Fitting a minibinder to an arginine-rich face of a sigma factor

An arginine projects from a helix of the target and meets charged and hydrophobic binder side chains at once. It belongs to a sigma-70 family RNA polymerase sigma factor from Planctomycetota, of which the sequence may represent a single domain. The binder is a helical protein of 65 residues. All structures and outcomes here come from a computational model and, though plausible, have not been verified by experiment.

Target sequence: MVDWLIHNGCESPAASKRDLVEVLRRRVDLLTGAERALMEMYLDSGQSFRRIARLTGSNASTVARRLHRIARRLTDDTFFCCLRYRRRLRVRELAILRDYFVRGLSIEHICAARNISRYCVRSAIRKARRLAALYRCEHLSKENCLCPSTPSRKSSTGPDPSASAS

Starting binder sequence: SIIEKYEEFIERAEGLSFEEFMDKFIEFVKQNVDPKVDEEKLRKKLNLFRNDMEELINYGFILFQ

Predicted structure:
């Protein structure tokens, strides 16, 4: 079961998937290197995982896992929510956050690449999460955080099993 | 720095229509980032944000740092 988009018990997985694909299309060129090329093959060319695997010298399950990981990262709104408060962020913090949330670099990789302490990197990430939480509290319901496109006021809290694994 | 110039651009662009903002954004890129940018391709990209100008502004903050 490969669903490269996150399911959270949303009522319309197909509509939610379309919304997430639109987010990916807006953000794909923030990636660099092989990850950008891989995501662009999927988004722009409509290539199957099997065909992409053939073109990249890997297998379809590896391609699917990589695309799912990239998609999860690009559709995580933490960084983009915190940018609504960008005046509270320093230039170095923005650089760290791009490395972590957009490029998917580990904390250790960021520390080594930028010659900065783990404390500084973790501090920037924590600040981003606080600002994102603040933004969500003040402006958004969970429906604007990668949830269904046109949610109703109807209750859907019944004991529905999620059909997708996370 | 480019990010500082972008912040000034965003302040001056307050109140513009989306079409005007796109035109000025492309001009900003040509002047400060890449004089050889493919304007048609960039305009298509910017149109993806038509319904969320604030996300477009934030995309620029990520792109230009």
């Amino acid at each position: 079961m490969v669903d490269w988009l996150i399911h959270n018990g949303c009522e319309s997985p197909a509509a939610s998937k379309r919304d997430l694909v639109e987010v990916l299309r807006r953000r794909v060129d923030l990636l660099t290197g092989a990850e950008r090329a891989l995501m662009e093959m999927y988004l722009d060319s409509g290539q199957s995982f099997r065909r992409i695997a053939r073109l990249t010298g890997s297998n379809a399950s590896t391609v699917a896992r990589r695309l799912h990981r990239i998609a999860r990262r690009l559709t995580d709104d933490t960084f983009f929510c915190c940018l609504r408060y960008r005046r509270r962020l320093r230039v170095r913090e923005l650089a760290i956050l791009r490395d972590y949330f957009v490029r998917g670099l580990s904390i250790e990789h960021i520390c080594a690449a930028r010659n900065i302490s783990r404390y500084c990197v973790r501090s920037a990430i924590r600040k981003a999460r606080r600002l994102a939480a603040l933004y969500r509290c003040e402006h958004l319901s969970k429906e604007n955080c990668l949830c269904p496109s046109t949610p109703s006021r109807k209750s859907s809290t019944g004991p529905d099993p999620s059909a997708s694994a996370s | 720095s480019i990010i500082e110039k972008y912040e000034e651009f965003i302040e001056r662009a307050e109140g513009l229509s989306f079409e005007e903002f796109m035109d000025k954004f492309i001009e900003f890129v040509k002047q400060n980032v890449d004089p050889k940018v493919d304007e048609e391709k960039l305009r298509k990209k910017l149109n993806l944000f038509r319904n969320d100008m604030e996300e477009l502004i934030n995309y620029g903050f990520i792109l230009f740092q």

That arginine is R26. Nearby, the target offers a hydrophobic patch of L30, F79, F80 and L83, along with further arginines. Binder helix 3 lies against R26, and helix 4 crosses the patch. Each design is made from and compared with the reference, the best binder so far, which is initially the starting sequence.

Design 1, L48I/N58D/Q65K, is predicted to destabilize the complex severely. In the reference, L48 rests on target R26, N58 lies against target L83, and Q65 hydrogen-bonds to the backbone of target L94 and A95. The variant has no reliable binding geometry. A charge beside the hydrophobic patch may be costly, but the three effects cannot be separated.

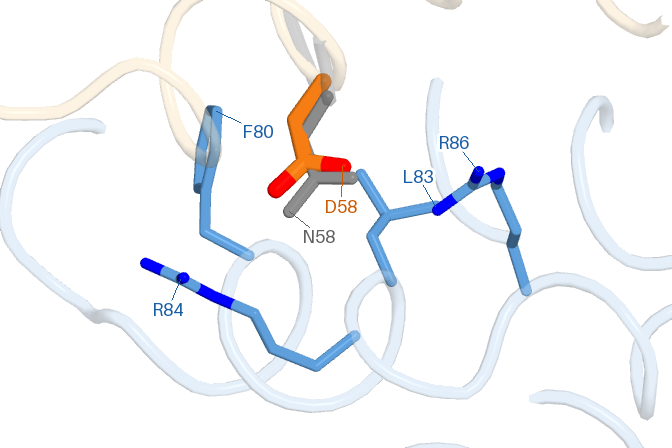
N58D, overlaid on the earlier pose, near target F80, L83, R84 and R86; old side chains are gray, new ones orange and target residues blue. Each close-up shows one of several predicted models, with close polar atoms joined by dashes; the text counts only contacts that most of the models share.

Design 2, L48E, is predicted to bind more weakly. Glutamate might seem a natural partner for target R26, yet the model cannot place this binder with confidence. The helix 3 leucine probably serves by covering the arginine's hydrocarbon stem, which a carboxylate does poorly.

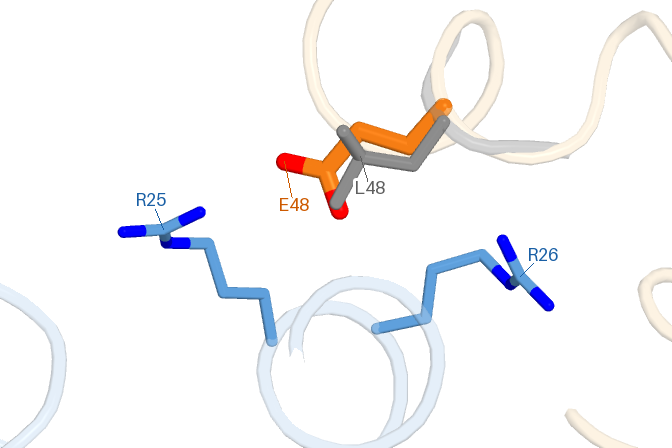
L48E beside target R25 and R26.

Design 3, L48G/D52S/F61Y, is computed to be highly unfavorable. It removes the leucine on target R26 and the aspartate paired with target R84, and adds a hydroxyl to the ring on target R86. No dependable pose emerges. Glycine can also loosen a helix, although no one substitution can be blamed.

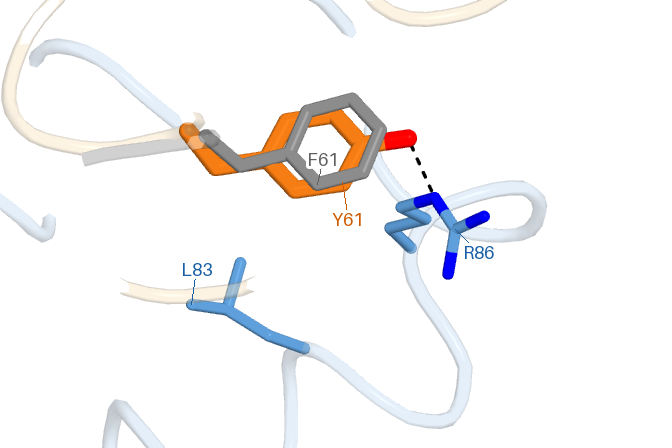
F61Y with target L83 and R86.

Design 4, K45S/F49E/I57Q, is predicted to be deleterious. K45 normally forms a salt bridge with target D29 and hydrogen-bonds to the backbone of target R25 and R26, a reach that serine lacks. F49 lies on target R26, while I57 only grazes target R86. The variant's placement is uncertain, perhaps because helix 3 loses both polar and nonpolar support.

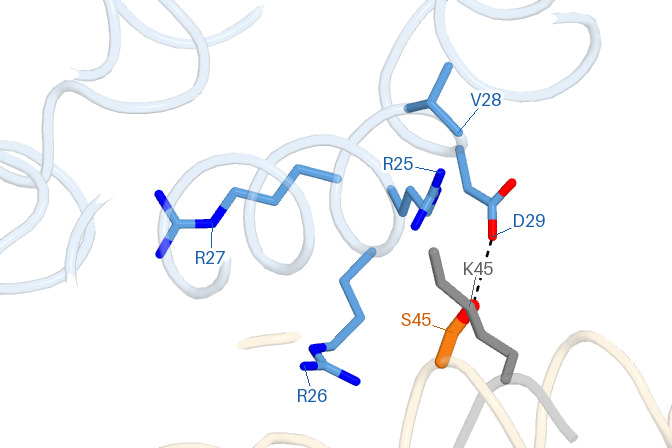
K45S alongside target residues R25 through D29.

With F49I alone, design 5 is predicted to bind much more weakly. Isoleucine is hydrophobic too, but no clear binding mode survives. The likely inference is that target R26 needs the broad aromatic face of F49, a surface well suited to an arginine side chain.

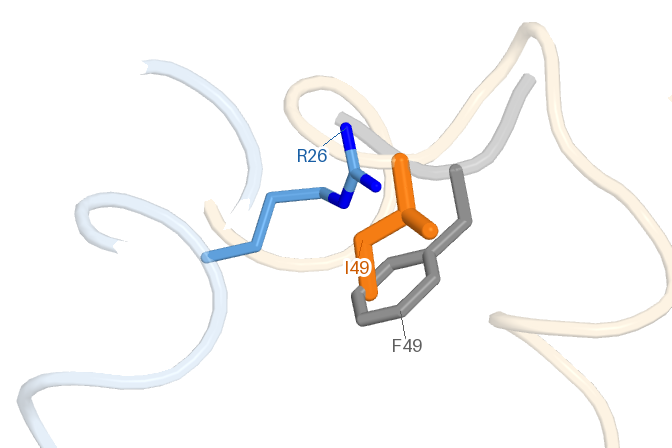
F49I next to target R26.

Design 6, F49V/E55Y/L63M, is predicted to be strongly deleterious. The ring on target R26 is removed, along with the salt bridges from E55 to target R26 and R27, and the leucine touching target L30 is replaced. The pose is unresolved. Losing the ring could be enough, given design 5, so little is learned about M63.

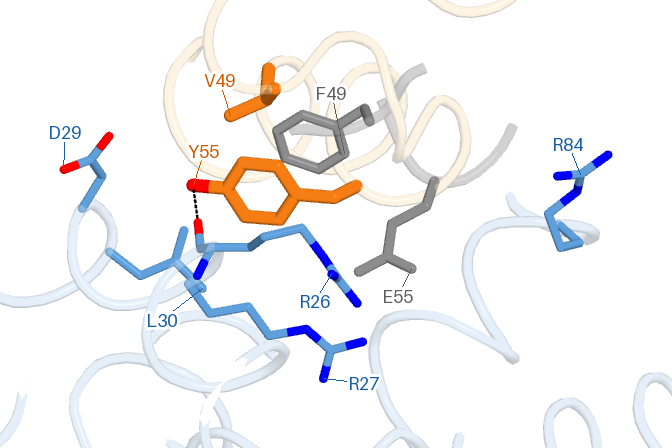
E55Y and F49V among target R26, R27, D29, L30 and R84.

In design 7, Q65M is predicted to stabilize the complex. The binder's terminal residue gives up its hydrogen bonds to the backbone of target L94 and A95. Methionine still lies against target L94 and R98, and its own backbone now hydrogen-bonds to R98. A flexible nonpolar chain plausibly suits the leucine and the arginine stem. This design becomes the reference.

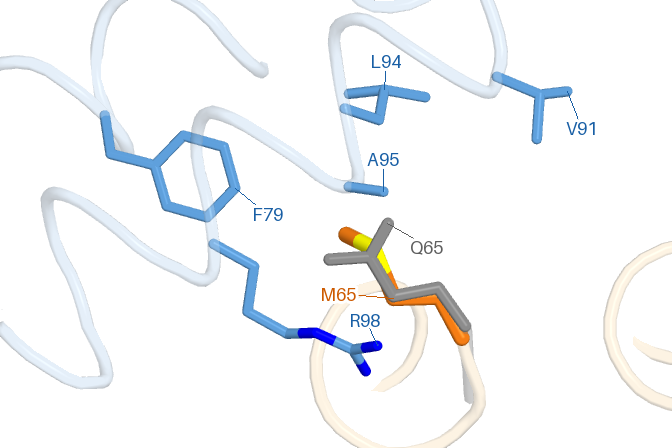
Q65M with target F79, V91, L94, A95 and R98.

Design 8, E7Q/F61Y/M65Q, is predicted to be neutral. Q65 recovers its earlier hydrogen bonds, and Y61 rests on target R86 as phenylalanine did. Position 7, without a steady partner in this reference, now brushes target V91 and L94, while Y59 loses its hydrogen bond to target D29. Gains and losses may cancel, and the reference is unchanged.

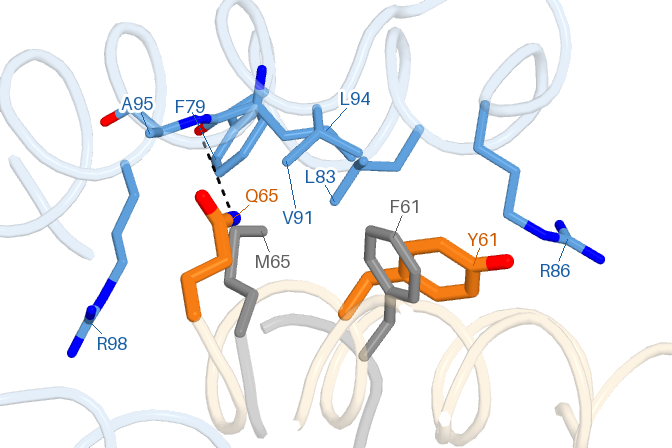
M65Q and F61Y near target F79, L83, R86, V91, L94, A95 and R98.

The I62Q substitution of design 9 is computed to be unfavorable. I62 on helix 4 nestles among target L30, F79, F80, L83 and R98. Glutamine loses touch with F80 and R98, and a new contact between M65 and target F79 does not compensate. An amide is probably ill suited to such nonpolar surroundings.

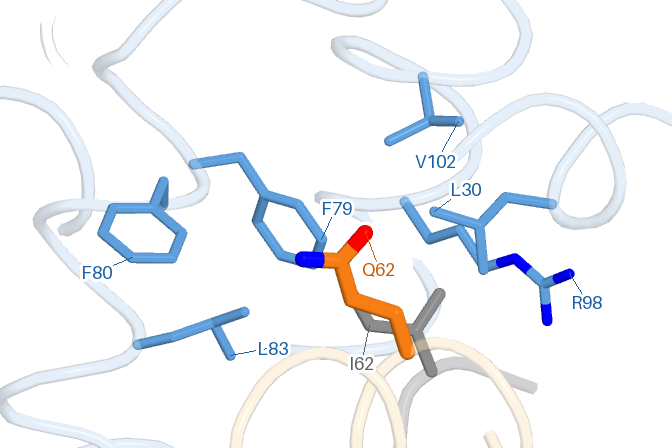
I62Q amid target L30, F79, F80, L83, R98 and V102.

Design 10, E54D, is predicted to leave binding about the same. E54 lies along target R84 and pairs with target R86, whereas the shorter aspartate pairs with R84. Elsewhere, E11 gains a salt bridge to target R87, N58 bonds to the backbone of target F80, and I62 leaves target R98. Either acid apparently finds an arginine here, and E54 is retained.

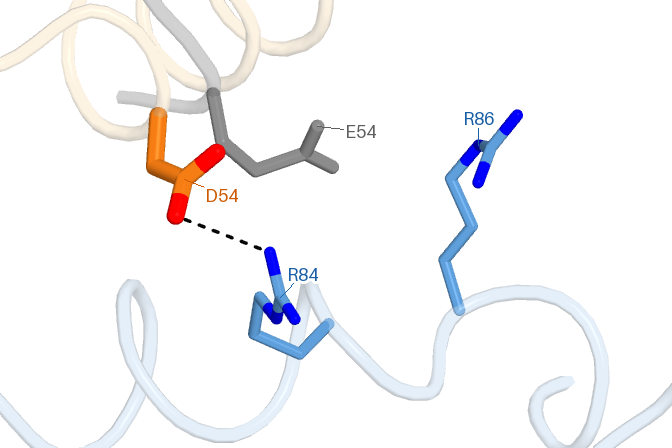
E54D with target R84 and R86.

Design 11, E55W, is predicted to destabilize the complex greatly. E55 on helix 4 touches target R26 and forms salt bridges with both it and R27. Tryptophan brings bulk without charge, and the model finds no convincing arrangement. Lost charge pairing, crowding or both could be responsible.

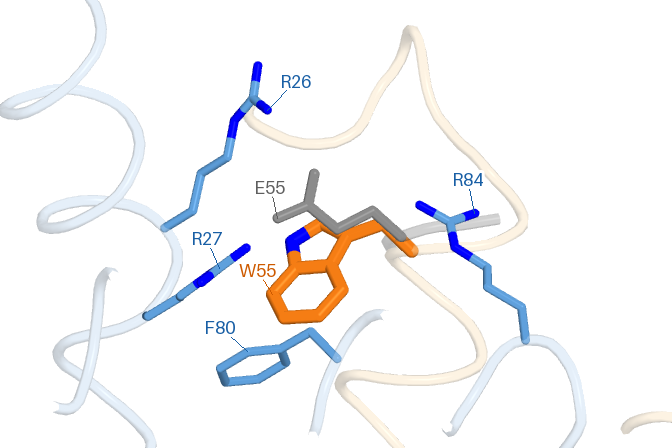
E55W near target R26, R27, F80 and R84.

With D52N, design 12 is predicted to bind much more tightly. This loop residue between helices 3 and 4 trades its salt bridge to target R84 for a hydrogen bond to target R26. E54 gains a hydrogen bond and packing with target Y135, E11 pairs with target R87, and I62 slips off target R98. The neutral amide may let the loop settle better, so an acid is not automatically the best neighbor for arginines. This is the new reference.

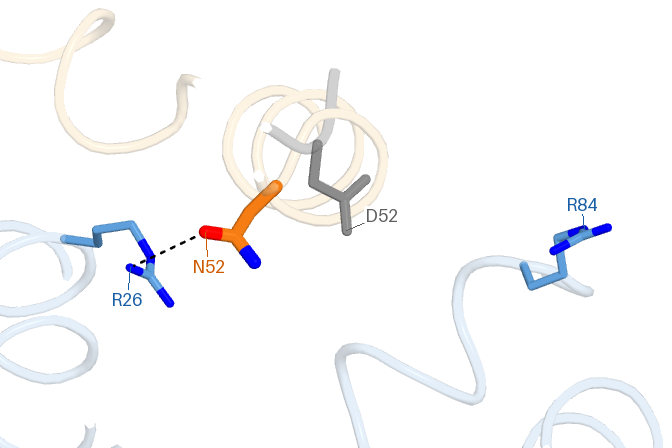
D52N with target R26 and R84.

Design 13, M65Q, is predicted to be deleterious. Methionine here touches target F79, L94 and R98, with a backbone hydrogen bond to R98. Glutamine keeps only the packing on R98, and K45 no longer lies against target R26. The result supports a nonpolar terminus, although the same reversal was tolerated alongside other substitutions in design 8.

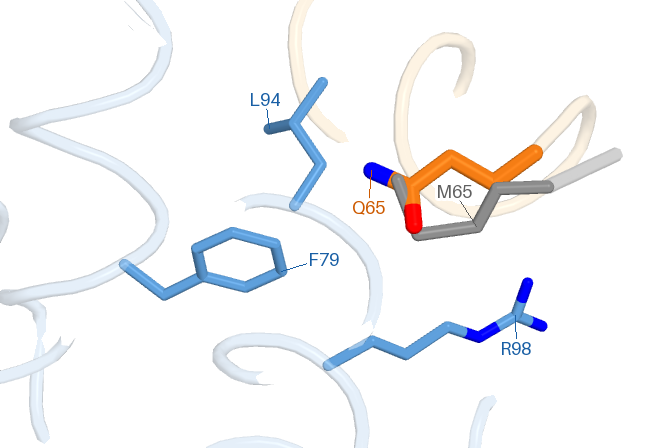
M65Q beside target F79, L94 and R98.

Design 14, I10L/N58L/Y59V, is predicted to be beneficial. L58 keeps the packing on target F80 and L83 but drops asparagine's hydrogen bond to the F80 backbone. V59 sits against target F80, whereas tyrosine touched target L30 and hydrogen-bonded to D29. Position 10 has no steady target contact either way.

Other contacts shift as well. N52 now packs against target R26, and E11 loses target R87. K45 exchanges its bonds to the target backbone for packing on target D29, and approaches the like charge of target R36. Better nonpolar coverage of F80 is a reasonable explanation, though no substitution is tested alone. All three pass into the reference.

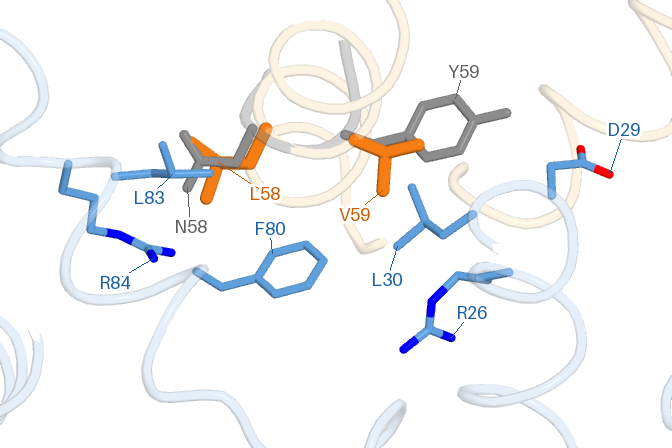
N58L and Y59V among target R26, D29, L30, F80, L83 and R84.

Design 15, K45Y/F49M/E55Q, is computed to be very unfavorable. It removes the charges that pair with target D29, R26 and R27, together with the ring on R26. Although glutamine preserves glutamate's shape and methionine remains hydrophobic, the binder has no trustworthy pose, and the individual costs are unknown.

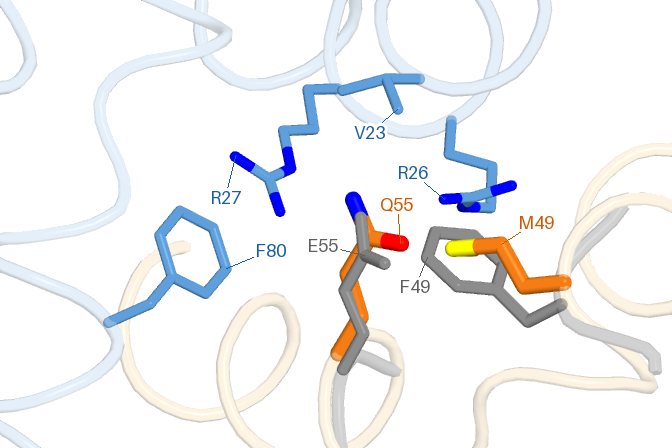
E55Q and F49M, overlaid on the earlier pose, near target V23, R26, R27 and F80.

Design 16, F61Y, is predicted to bind far more weakly. The helix 4 ring still lies on target R86, but N52 loses its hydrogen bond and packing with target R26, and E55 loses its packing there. The local contacts do not explain this distant effect. Since tyrosine was tolerated in design 8, its cost seems to depend on the surrounding sequence.

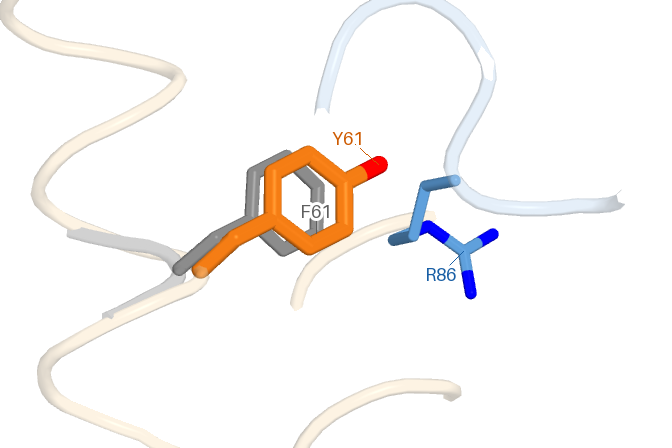
F61Y against target R86.

In design 17, E55L is predicted to destabilize the complex sharply. Leucine cannot form the salt bridges with target R26 and R27, and no well-defined complex results. Because it is much smaller than tryptophan yet fares similarly, the missing negative charge is a likelier common cause than bulk.

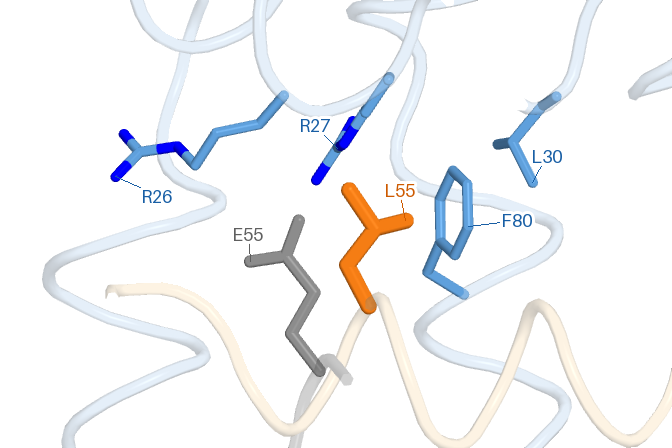
E55L near target R26, R27, L30 and F80.

Design 18, E7D/I62V/M65D, is predicted to be severely deleterious. It shortens the helix 1 acid now paired with target R86, trims the isoleucine whose contacts extend to target V102, and charges the residue lying on target R98. The model cannot settle on a pose. Reduced nonpolar packing is a possible cause, but the substitutions are confounded.

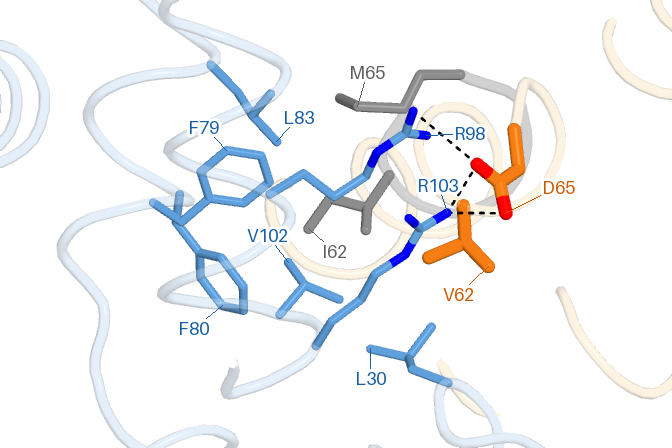
I62V and M65D with target L30, F79, F80, L83, R98, V102 and R103.

Design 19, E7V/L48F/E54R, is computed to be strongly unfavorable. The acids paired with target R86 and R84 disappear, and a larger ring replaces the leucine on target R25 and R26. No binding geometry is secure. Repulsion between R54 and target R84 may contribute, though this is not tested separately.

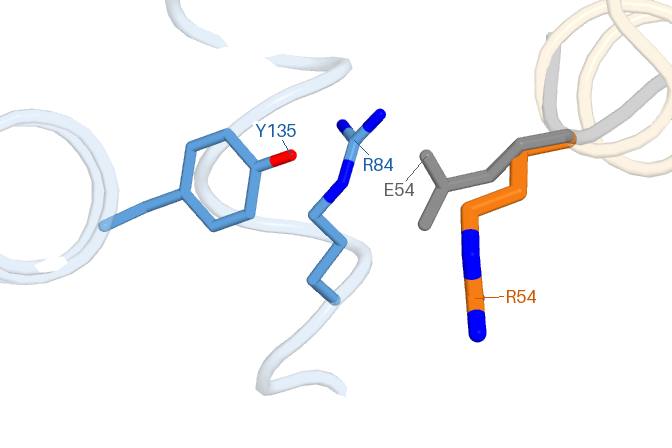
E54R, overlaid on the earlier pose, near target R84 and Y135.

The best binder is therefore design 14, which carries I10L/D52N/N58L/Y59V/Q65M relative to the start. It is predicted to bind much more tightly than the starting binder, with a confidently modelled interface.

Final binder sequence: SIIEKYEEFLERAEGLSFEEFMDKFIEFVKQNVDPKVDEEKLRKKLNLFRNNMEELILVGFILFM

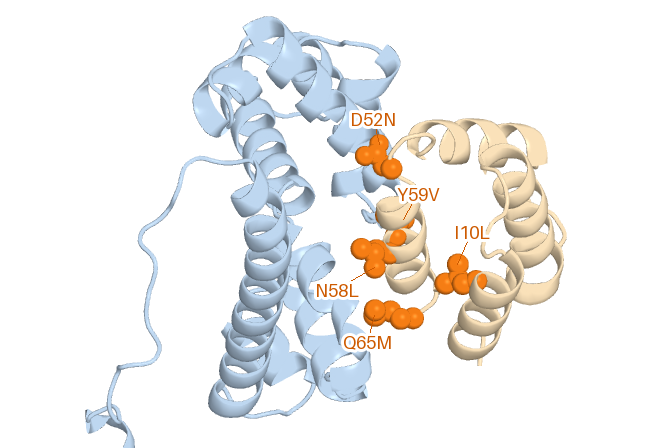
The whole final complex, with the target pale blue, the binder pale orange and side chains that differ from the start as orange spheres.

Around target R26, the predictions favor leucine at binder position 48, an aromatic ring at 49, a neutral amide at 52 and a glutamate at 55 that also reaches target R27. Over the target's hydrophobic patch they favor isoleucine at 62 and, as a group with L10, the nonpolar L58 and V59. Methionine at 65 suits target R98. At the edges, K45 pairs with target D29, E7 with R86 and an acid at 54 with R84, although the need for these charges is not isolated.

The predictions argue against removing the charge at 55 or the ring at 49, placing polar side chains at 48 or 62, and adding a hydroxyl to F61 in the final sequence. Despite its many arginines, this target appears to want acids only at particular positions, with close nonpolar packing on both its hydrophobic patch and its arginine stems.